Redesigning a minibinder against a CASTOR ACT domain-containing protein

The target was a CASTOR ACT domain-containing protein from Acidobacteriota, possibly a single domain of it.

Target sequence: MPDTQQNMDVVELLRRTKVEIAPAAFVLVGVSHHDWARLLEQPELSPRAGAPFMLLRDKYEVTLLLEEADWQTMRHAVRDARAEAGFRLVTLDIELGWHVVGYLALVTELLARAGISVGALSAFSRDHLLIKQDDLGTALRVLGEHVAELC

The site combined a target strand running from Phe53 to Asp58, a helical patch around Trp36 and Leu40, and nearby loops. The 94-residue minibinder laid its first helix against that patch and paired its sixth strand with the target strand.

Starting binder: SPIDEVLKIIKWVLAMLGISASEVSLESVEIDEDGNVVYTYRINGFRVRLRVDEDGRIRVSIIGDDGSELPVDIRVDIDDDGDMLVEVFVKVKR

Co-folded model of the target and the binder:
């Protein structure tokens, strides 16, 4: 399906991107399907610090993206969770159609050249990046050379 | 079942948003023009529609009595190996 984004290269799309940084720190948590089934039985343990929230259940596990305060509450209810803390959530605020090729690859390549490891999350309308707090400053400097706005 | 898990996830998400949802009642089951099975549930002041396509994919809408839609995206897909993949996104309106 053609739209106006088909007529732009990804460099131009990146220049039009607004980058937003969530104010909270996030934890990426992996729980077993067994622990997840137990959590689902207890709605009182659901995250309360606010959004954004993400969950991915696949055949291996359930992965949760949680603000740190929510993880501190929830961690006591799971037995064998794995957690990686210290993430900041960076949103690439541009809505892209399915036909767009190479946008996320360009962004992740720029960050990789700066030595920055990222977790990429593709929501329905926007892409998000998980970036360790210690890398955030460098990441924003790199992206700032290419995007419309940092906020 | 996939539907049962989705309903539990919806209750969990409603609790996240401060909405108690202890009871779930099925209002209707319909088949739409594309052949999808549409389950409509009542949960408190919300109508929850689960649209299930022929491949087992589930798409969810949660609509309040005032017509507002909650900022929740719940998707179920079946991967190439036949395993269930569930994605949930909850976004702050601000």
């Amino acid at each position: 399906m053609p739209d106006t984004q088909q007529n732009m290269d990804v460099v131009e799309l990146l220049r039009r991107t607004k980058v937003e940084i969530a104010p909270a720190a996030f934890v990426l948590v992996g729980v077993s399907h067994h622990d997840w089934a137990r959590l689902l039985e207890q709605p009182e343990l659901s995250p309360r610090a606010g959004a954004p929230f993400m969950l991915l259940r696949d055949k291996y596990e359930v992965t949760l993206l949680l603000e740190e305060a929510d993880w501190q509450t929830m961690r006591h209810a799971v037995r064998d969770a794995r957690a990686e803390a210290g993430f900041r959530l960076v949103t690439l605020d541009i809505e892209l159609g399915w036909h767009v090729v190479g946008y996320l690859a360009l962004v992740t390549e720029l960050l990789a050249r700066a030595g920055i490891s990222v977790g990429a999350l593709s929501a329905f309308s926007r892409d998000h990046l998980l970036i360790k707090q210690d890398d955030l400053g460098t990441a924003l400097r790199v992206l700032g050379e290419h995007v419309a706005e940092l906020c | 079942s996939p539907i049962d898990e989705v309903l539990k996830i919806i209750k969990w998400v409603l609790a996240m948003l401060g909405i108690s949802a202890s009871e779930v009642s099925l209002e209707s089951v319909e088949i739409d023009e594309d052949g999808n099975v549409v389950y409509t549930y009542r949960i408190n002041g919300f109508r929850v529609r689960l649209r299930v396509d022929e491949d087992g994919r589930i798409r969810v809408s949660i609509i309040g009595d005032d017509g507002s839609e909650l900022p929740v995206d719940i998707r179920v897909d079946i991967d190439d190996d036949g395993d269930m993949l569930v994605e949930v996104f909850v976004k702050v309106k601000r």

All structures and outcomes here came from computation, not from experiment. Each round changed the baseline, meaning the best design up to that point, and every change was in the binder.

1. I9M with D73P was predicted to be severely damaging. Binder Ile9 had rested against target Trp36 and Leu40, while Asp73 only grazed target Phe124. The variant could not be placed reliably. Proline may have disrupted the binder's fifth strand, or methionine may have fitted the patch poorly. The starting design remained the baseline.

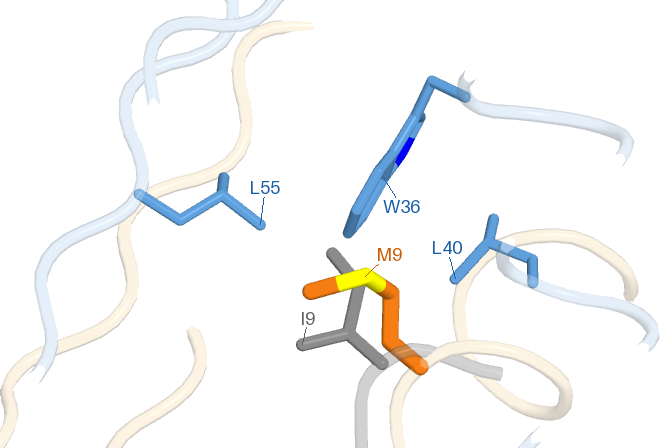
I9M is shown with the old side chain in gray, the new one in orange, and target Trp36, Leu40 and Leu55 in blue. Each close-up shows one of several predicted models, with close polar atoms joined by dashes; the text follows the consensus of the predictions, so the two can differ.

2. V88I and F89I made predicted binding much weaker, and both were discarded. Binder Val88 had touched target Phe53 and paired with the Leu55 backbone, while Phe89 lay against target Met54 and Ala123. No dependable binding mode emerged, suggesting that this strand needed particular shapes as well as hydrophobicity.

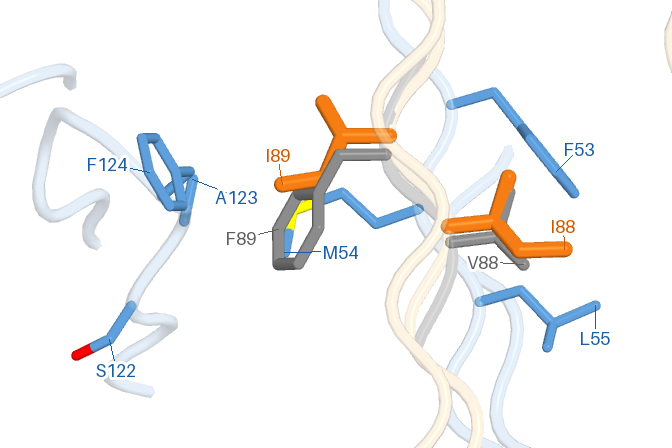
V88I and F89I are shown with target Phe53, Met54, Leu55 and Ala123.

3. E5R plus E87V was predicted to destabilize the complex greatly and was dropped. Binder Glu5 had formed a salt bridge with target Arg57, and Glu87 had leaned on target Leu56. An arginine facing Arg57 could have caused repulsion, but the variant's placement was too uncertain to show it.

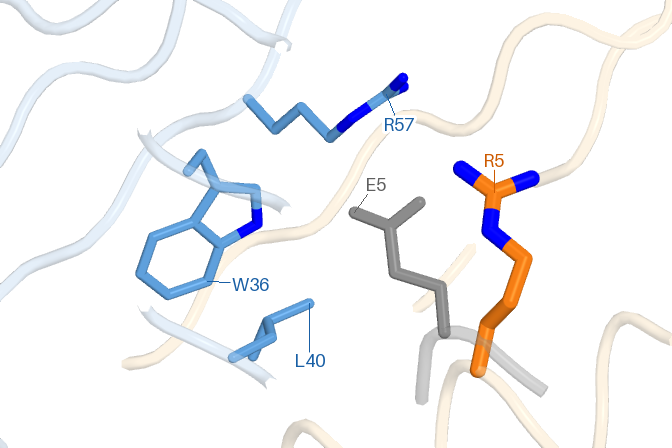
E5R is shown with target Trp36, Leu40 and Arg57.

4. With K91D, predicted binding was stronger, and this design became the baseline. Lys91, in a binder loop, had sat near the positively charged target Arg126. The aspartate made no persistent contact, so the gain probably came from relieving repulsion.

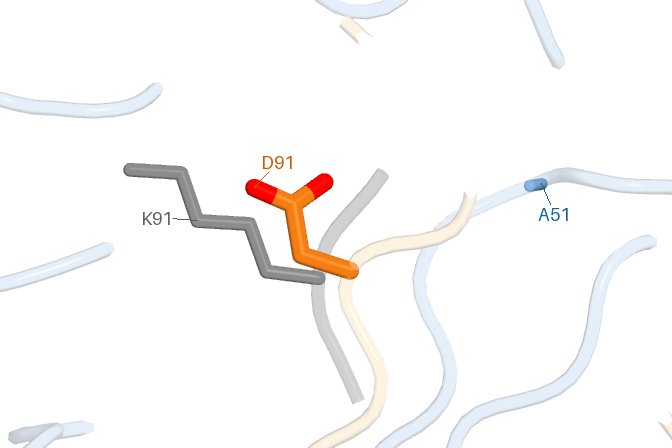
K91D is shown with target Ala51.

5. K8R with F89V was predicted to diminish binding and was not kept. Like lysine, binder Arg8 touched target Leu40 and formed a salt bridge with Glu41, and Val89 still reached target Met54. These unchanged partners did not explain the decline, though valine offers less packing surface than phenylalanine.

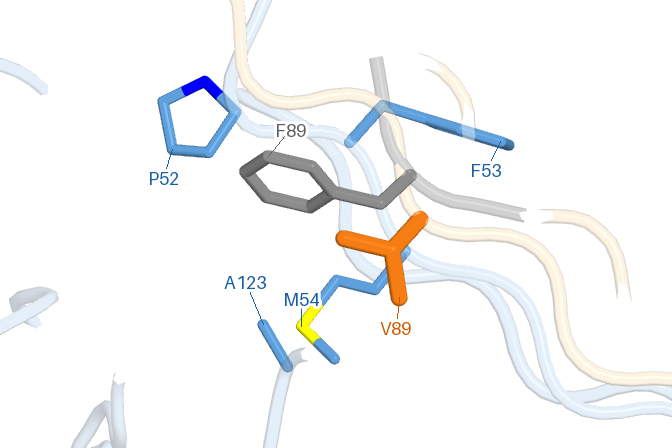
F89V is shown with target Pro52, Phe53, Met54 and Ala123.

6. After M16W and F89M, the modelled interface deteriorated sharply, so the baseline stood. Binder Trp16 preserved the contacts with target Ser46, Pro47 and Phe53 and added a hydrogen bond to the Pro47 backbone. Met89 still met target Met54. The contacts gave no clear cause, although crowding at 16 or loss of the ring at 89 was plausible.

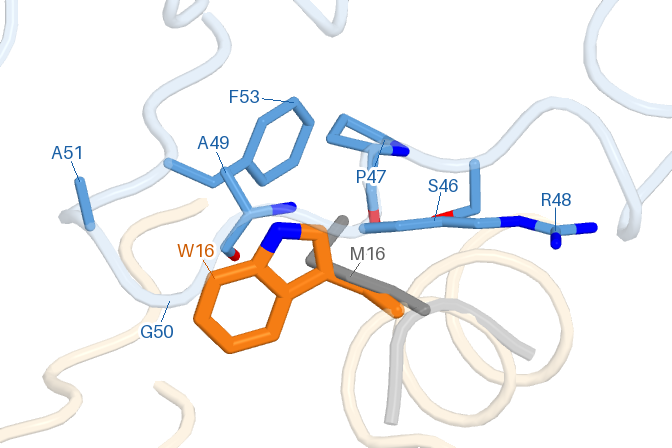
M16W is shown with target Ser46 through Ala51 and Phe53.

7. R75H and L85P were predicted to be highly damaging and were rejected. Binder His75 stayed against target Phe124, and Pro85 against target Asp58, but neighbouring Met84 lost its contact with target Arg57. Proline lacks a backbone NH and restricts the chain, so it may have distorted the pairing strand.

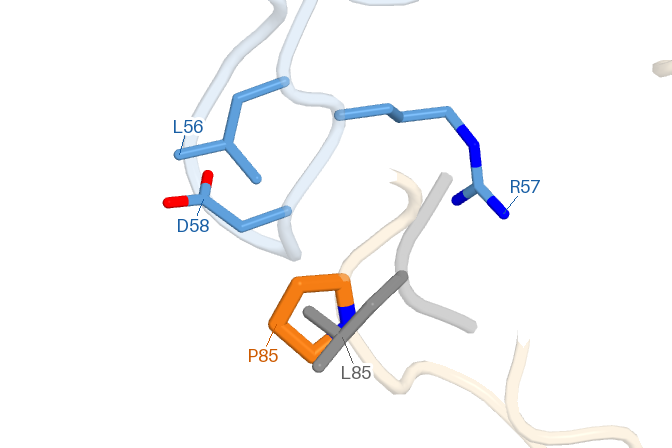
L85P is shown with target Leu56, Arg57 and Asp58.

8. W12F together with M84E left predicted binding far weaker, and neither was retained. Binder Trp12 had nestled among target Trp36, Leu39, Leu40, Pro47, Phe53 and Met74 and hydrogen-bonded to the Leu39 backbone. Met84 had touched target Arg57. The variant had no convincing placement. Phenylalanine is smaller and lacks the indole NH, but the new charge at 84 could also have mattered.

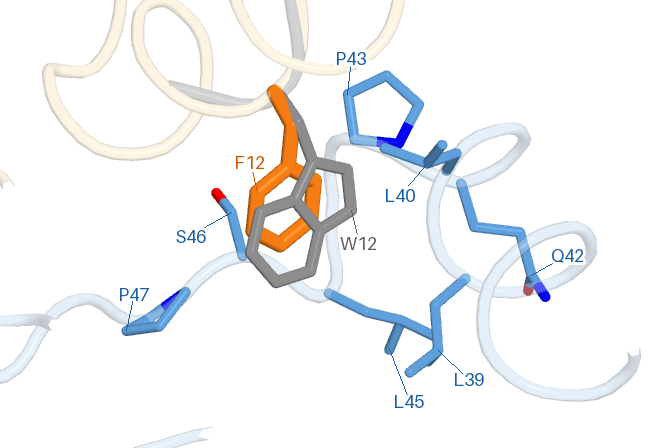
W12F is laid onto the earlier design's pose beside target Leu39, Leu40, Ser46 and Pro47.

9. W12N alone was predicted to destabilize the complex severely, leaving the baseline in place. Again the binder could not be positioned reliably, and this time the effect belonged to position 12. Small, polar asparagine presumably could not fill the largely hydrophobic pocket that tryptophan had occupied.

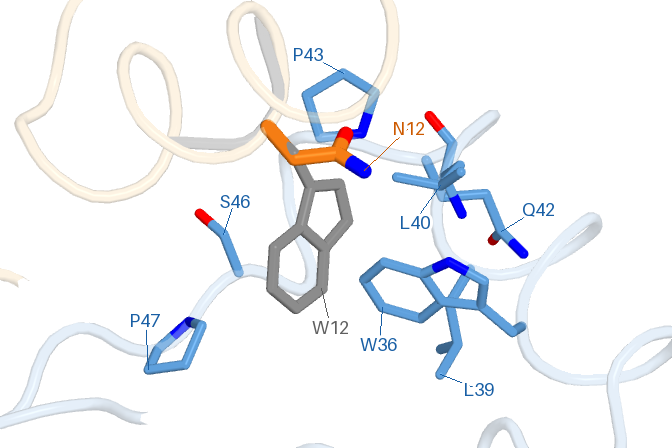
W12N is laid onto the earlier design's pose beside target Trp36, Leu39, Leu40 and Pro47.

10. V86I and V92P were predicted to boost binding greatly, and both joined the baseline. Binder Ile86 preserved valine's packing and backbone pairing with target Arg57. In the loop beyond the strand, Pro92 settled against target Gly50 and Ala51, which valine had only brushed, although binder Val88 lost contact with target Phe53. A stiffer loop or the extra carbon at 86 might have supplied the gain.

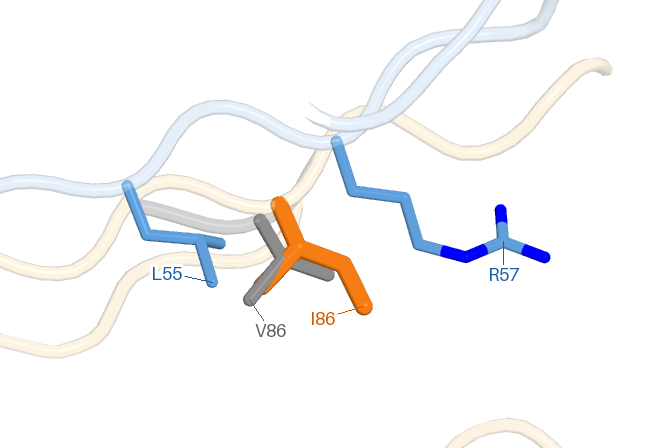
V86I is shown with target Leu55 and Arg57.

11. With E5M and F89I, the modelled interface deteriorated, and the pair was set aside. Binder Met5 gave up the salt bridge to target Arg57 and scarcely reached the target. Ile89 kept target Met54 but exchanged His128 for Ala123. New contacts from binder Lys8 to target Glu41 and binder Met84 to target Arg57 evidently did not compensate.

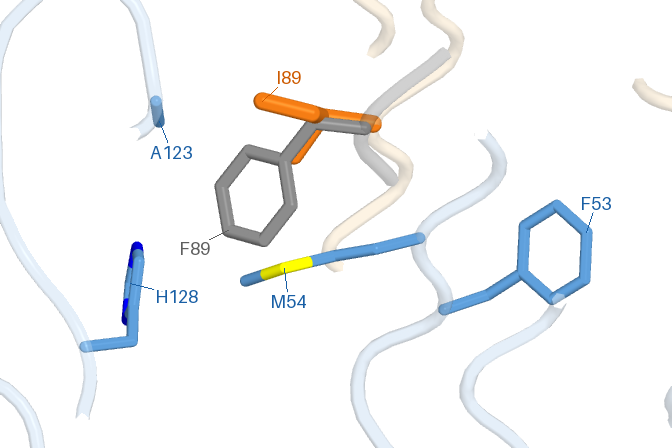
F89I is shown with target Phe53, Met54, Ala123 and His128.

12. A15Y with K93N was predicted to be advantageous and was carried forward. On the binder helix, Tyr15 covered target Glu44 as well as Pro43, though alanine's backbone hydrogen bond to target Arg48 disappeared. Asn93 hydrogen-bonded to the backbone of target Gly50, which lysine had hardly reached. Binder Trp12 also traded its Leu39 hydrogen bond and its packing against Ser46 and Pro47 for a side-chain bond to Ser46 and contacts with target Leu55 and Leu64. Either change could have been responsible.

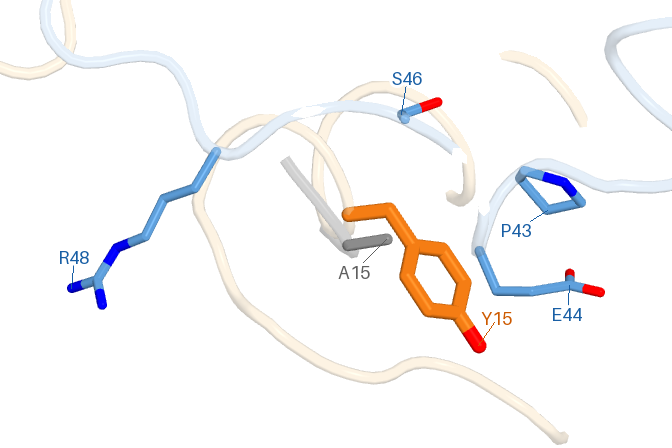
A15Y is shown with target Pro43, Glu44, Ser46 and Arg48.

13. V88L and F89Y were predicted to be tolerated, with no clear gain, so the baseline stayed. Binder Leu88 kept its pairing with target Leu55 and added contacts with Phe53 and Met54. Tyr89 held target Met54 and His128 but lost Ala123, and binder Trp12 lost target Leu64. These gains and losses may have cancelled.

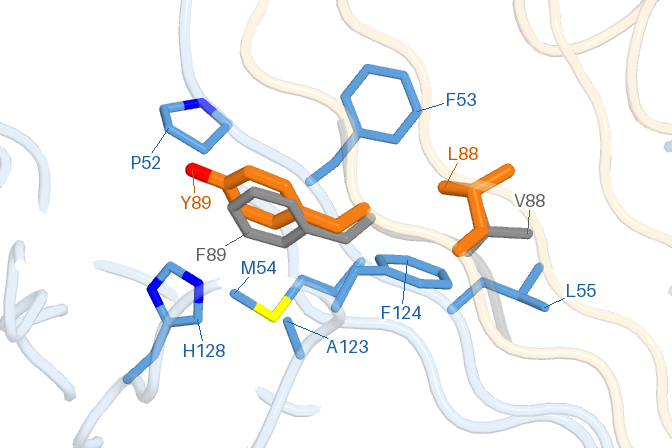
V88L and F89Y are shown with target Phe53, Met54, Leu55 and His128.

14. D79S plus R94P left predicted binding essentially unchanged and was not adopted. Binder Asp79 had only skimmed target Lys59, while Arg94 had formed a salt bridge with target Glu20 but sat close to target Arg126. Neither replacement made lasting contact, so losing an attraction may have been balanced by losing a repulsion.

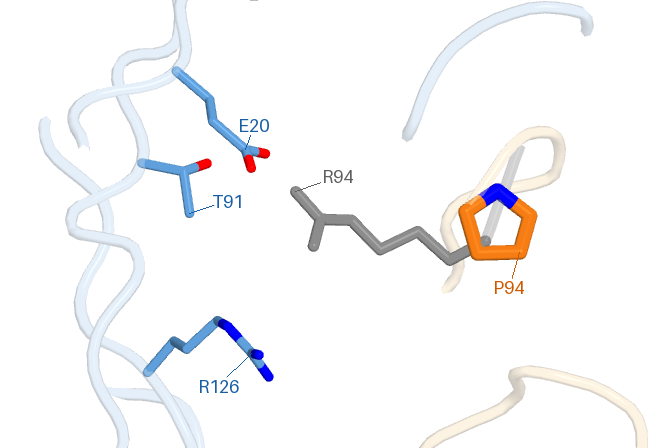
R94P is shown with target Glu20, Thr91 and Arg126.

15. Y15A and M16R were predicted to diminish binding drastically and were discarded. Binder Ala15 lost target Glu44. Arg16 hydrogen-bonded to the backbones of target Glu44 and Ser46, but gave up methionine's packing against Phe53 and backbone pairing with Ala49. Binder Trp12 also lost target Leu55. A charged side chain probably suited position 16 poorly, though removing the tyrosine may have contributed.

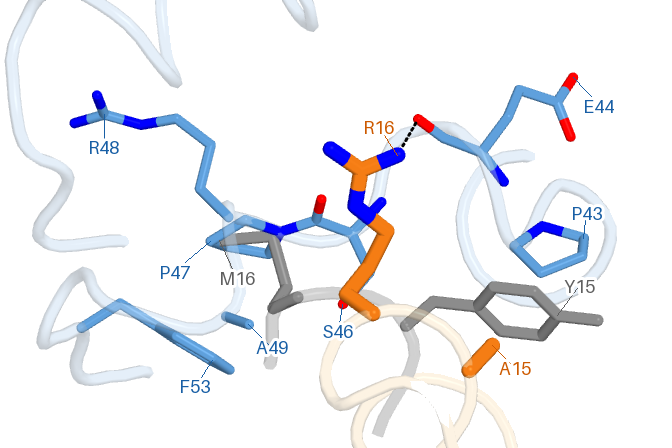
Y15A and M16R are shown with target Pro43, Glu44, Ser46, Ala49 and Phe53.

16. Following R75Q and V88Y, predicted binding was much weaker, and neither was kept. Binder position 75 stayed at the fringe, near target Phe124. Tyr88 retained backbone pairing with target Leu55 but no longer packed against it, and binder Trp12 lost target Leu64 and Met74. Tyrosine may have been too bulky to sit beside the tryptophan pocket.

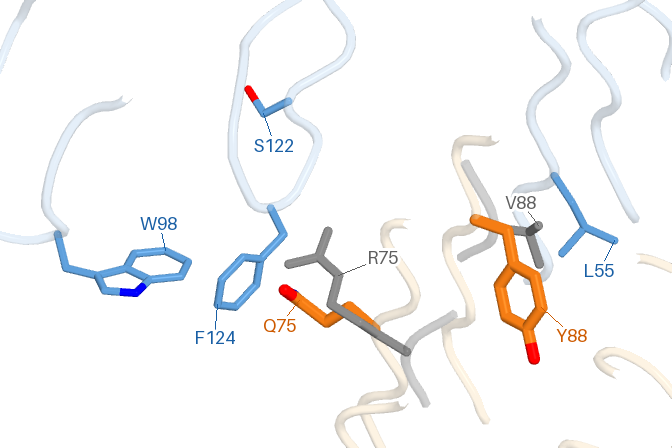
V88Y and R75Q are shown with target Leu55, Trp98, Ser122 and Phe124.

The best design came from round 12 and carried A15Y, V86I, K91D, V92P and K93N. Its predicted binding was far stronger than that of the start, and its interface was modelled with confidence.

Final binder: SPIDEVLKIIKWVLYMLGISASEVSLESVEIDEDGNVVYTYRINGFRVRLRVDEDGRIRVSIIGDDGSELPVDIRVDIDDDGDMLIEVFVDPNR

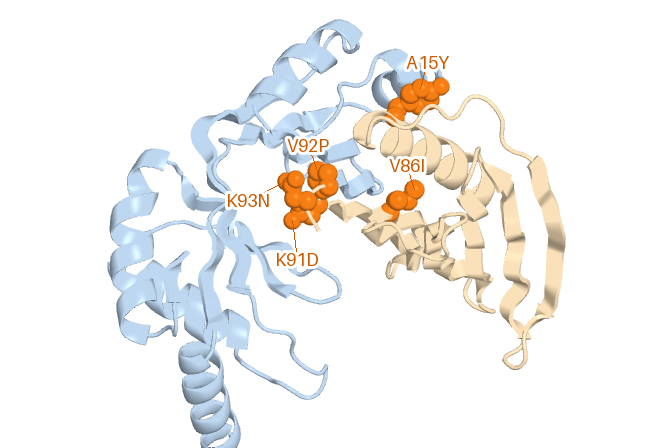
The final complex is shown with the target in pale blue, the binder in pale orange, and side chains that differ from the start as orange spheres.

Overall, the predictions favored a binder helix with tryptophan at 12, filling the pocket around target Trp36, Leu40 and Phe53. They also favored Glu5 opposite target Arg57, Tyr15 over target Pro43 and Glu44, and Met16 against target Phe53, although these three were only varied alongside other changes.

On the binder strand, the models favored backbone pairing through 86, 88 and 90, with aliphatic side chains there and an aromatic ring at 89. In the following loop, they preferred aspartate to lysine at 91, near target Arg126, while Pro92 and Asn93 each belonged to a beneficial pair.

The clearest thing to avoid was a small polar residue at 12. Paired changes also argued against proline within the strands, arginine at 5 or 16, and bulky rings at 16 or 88.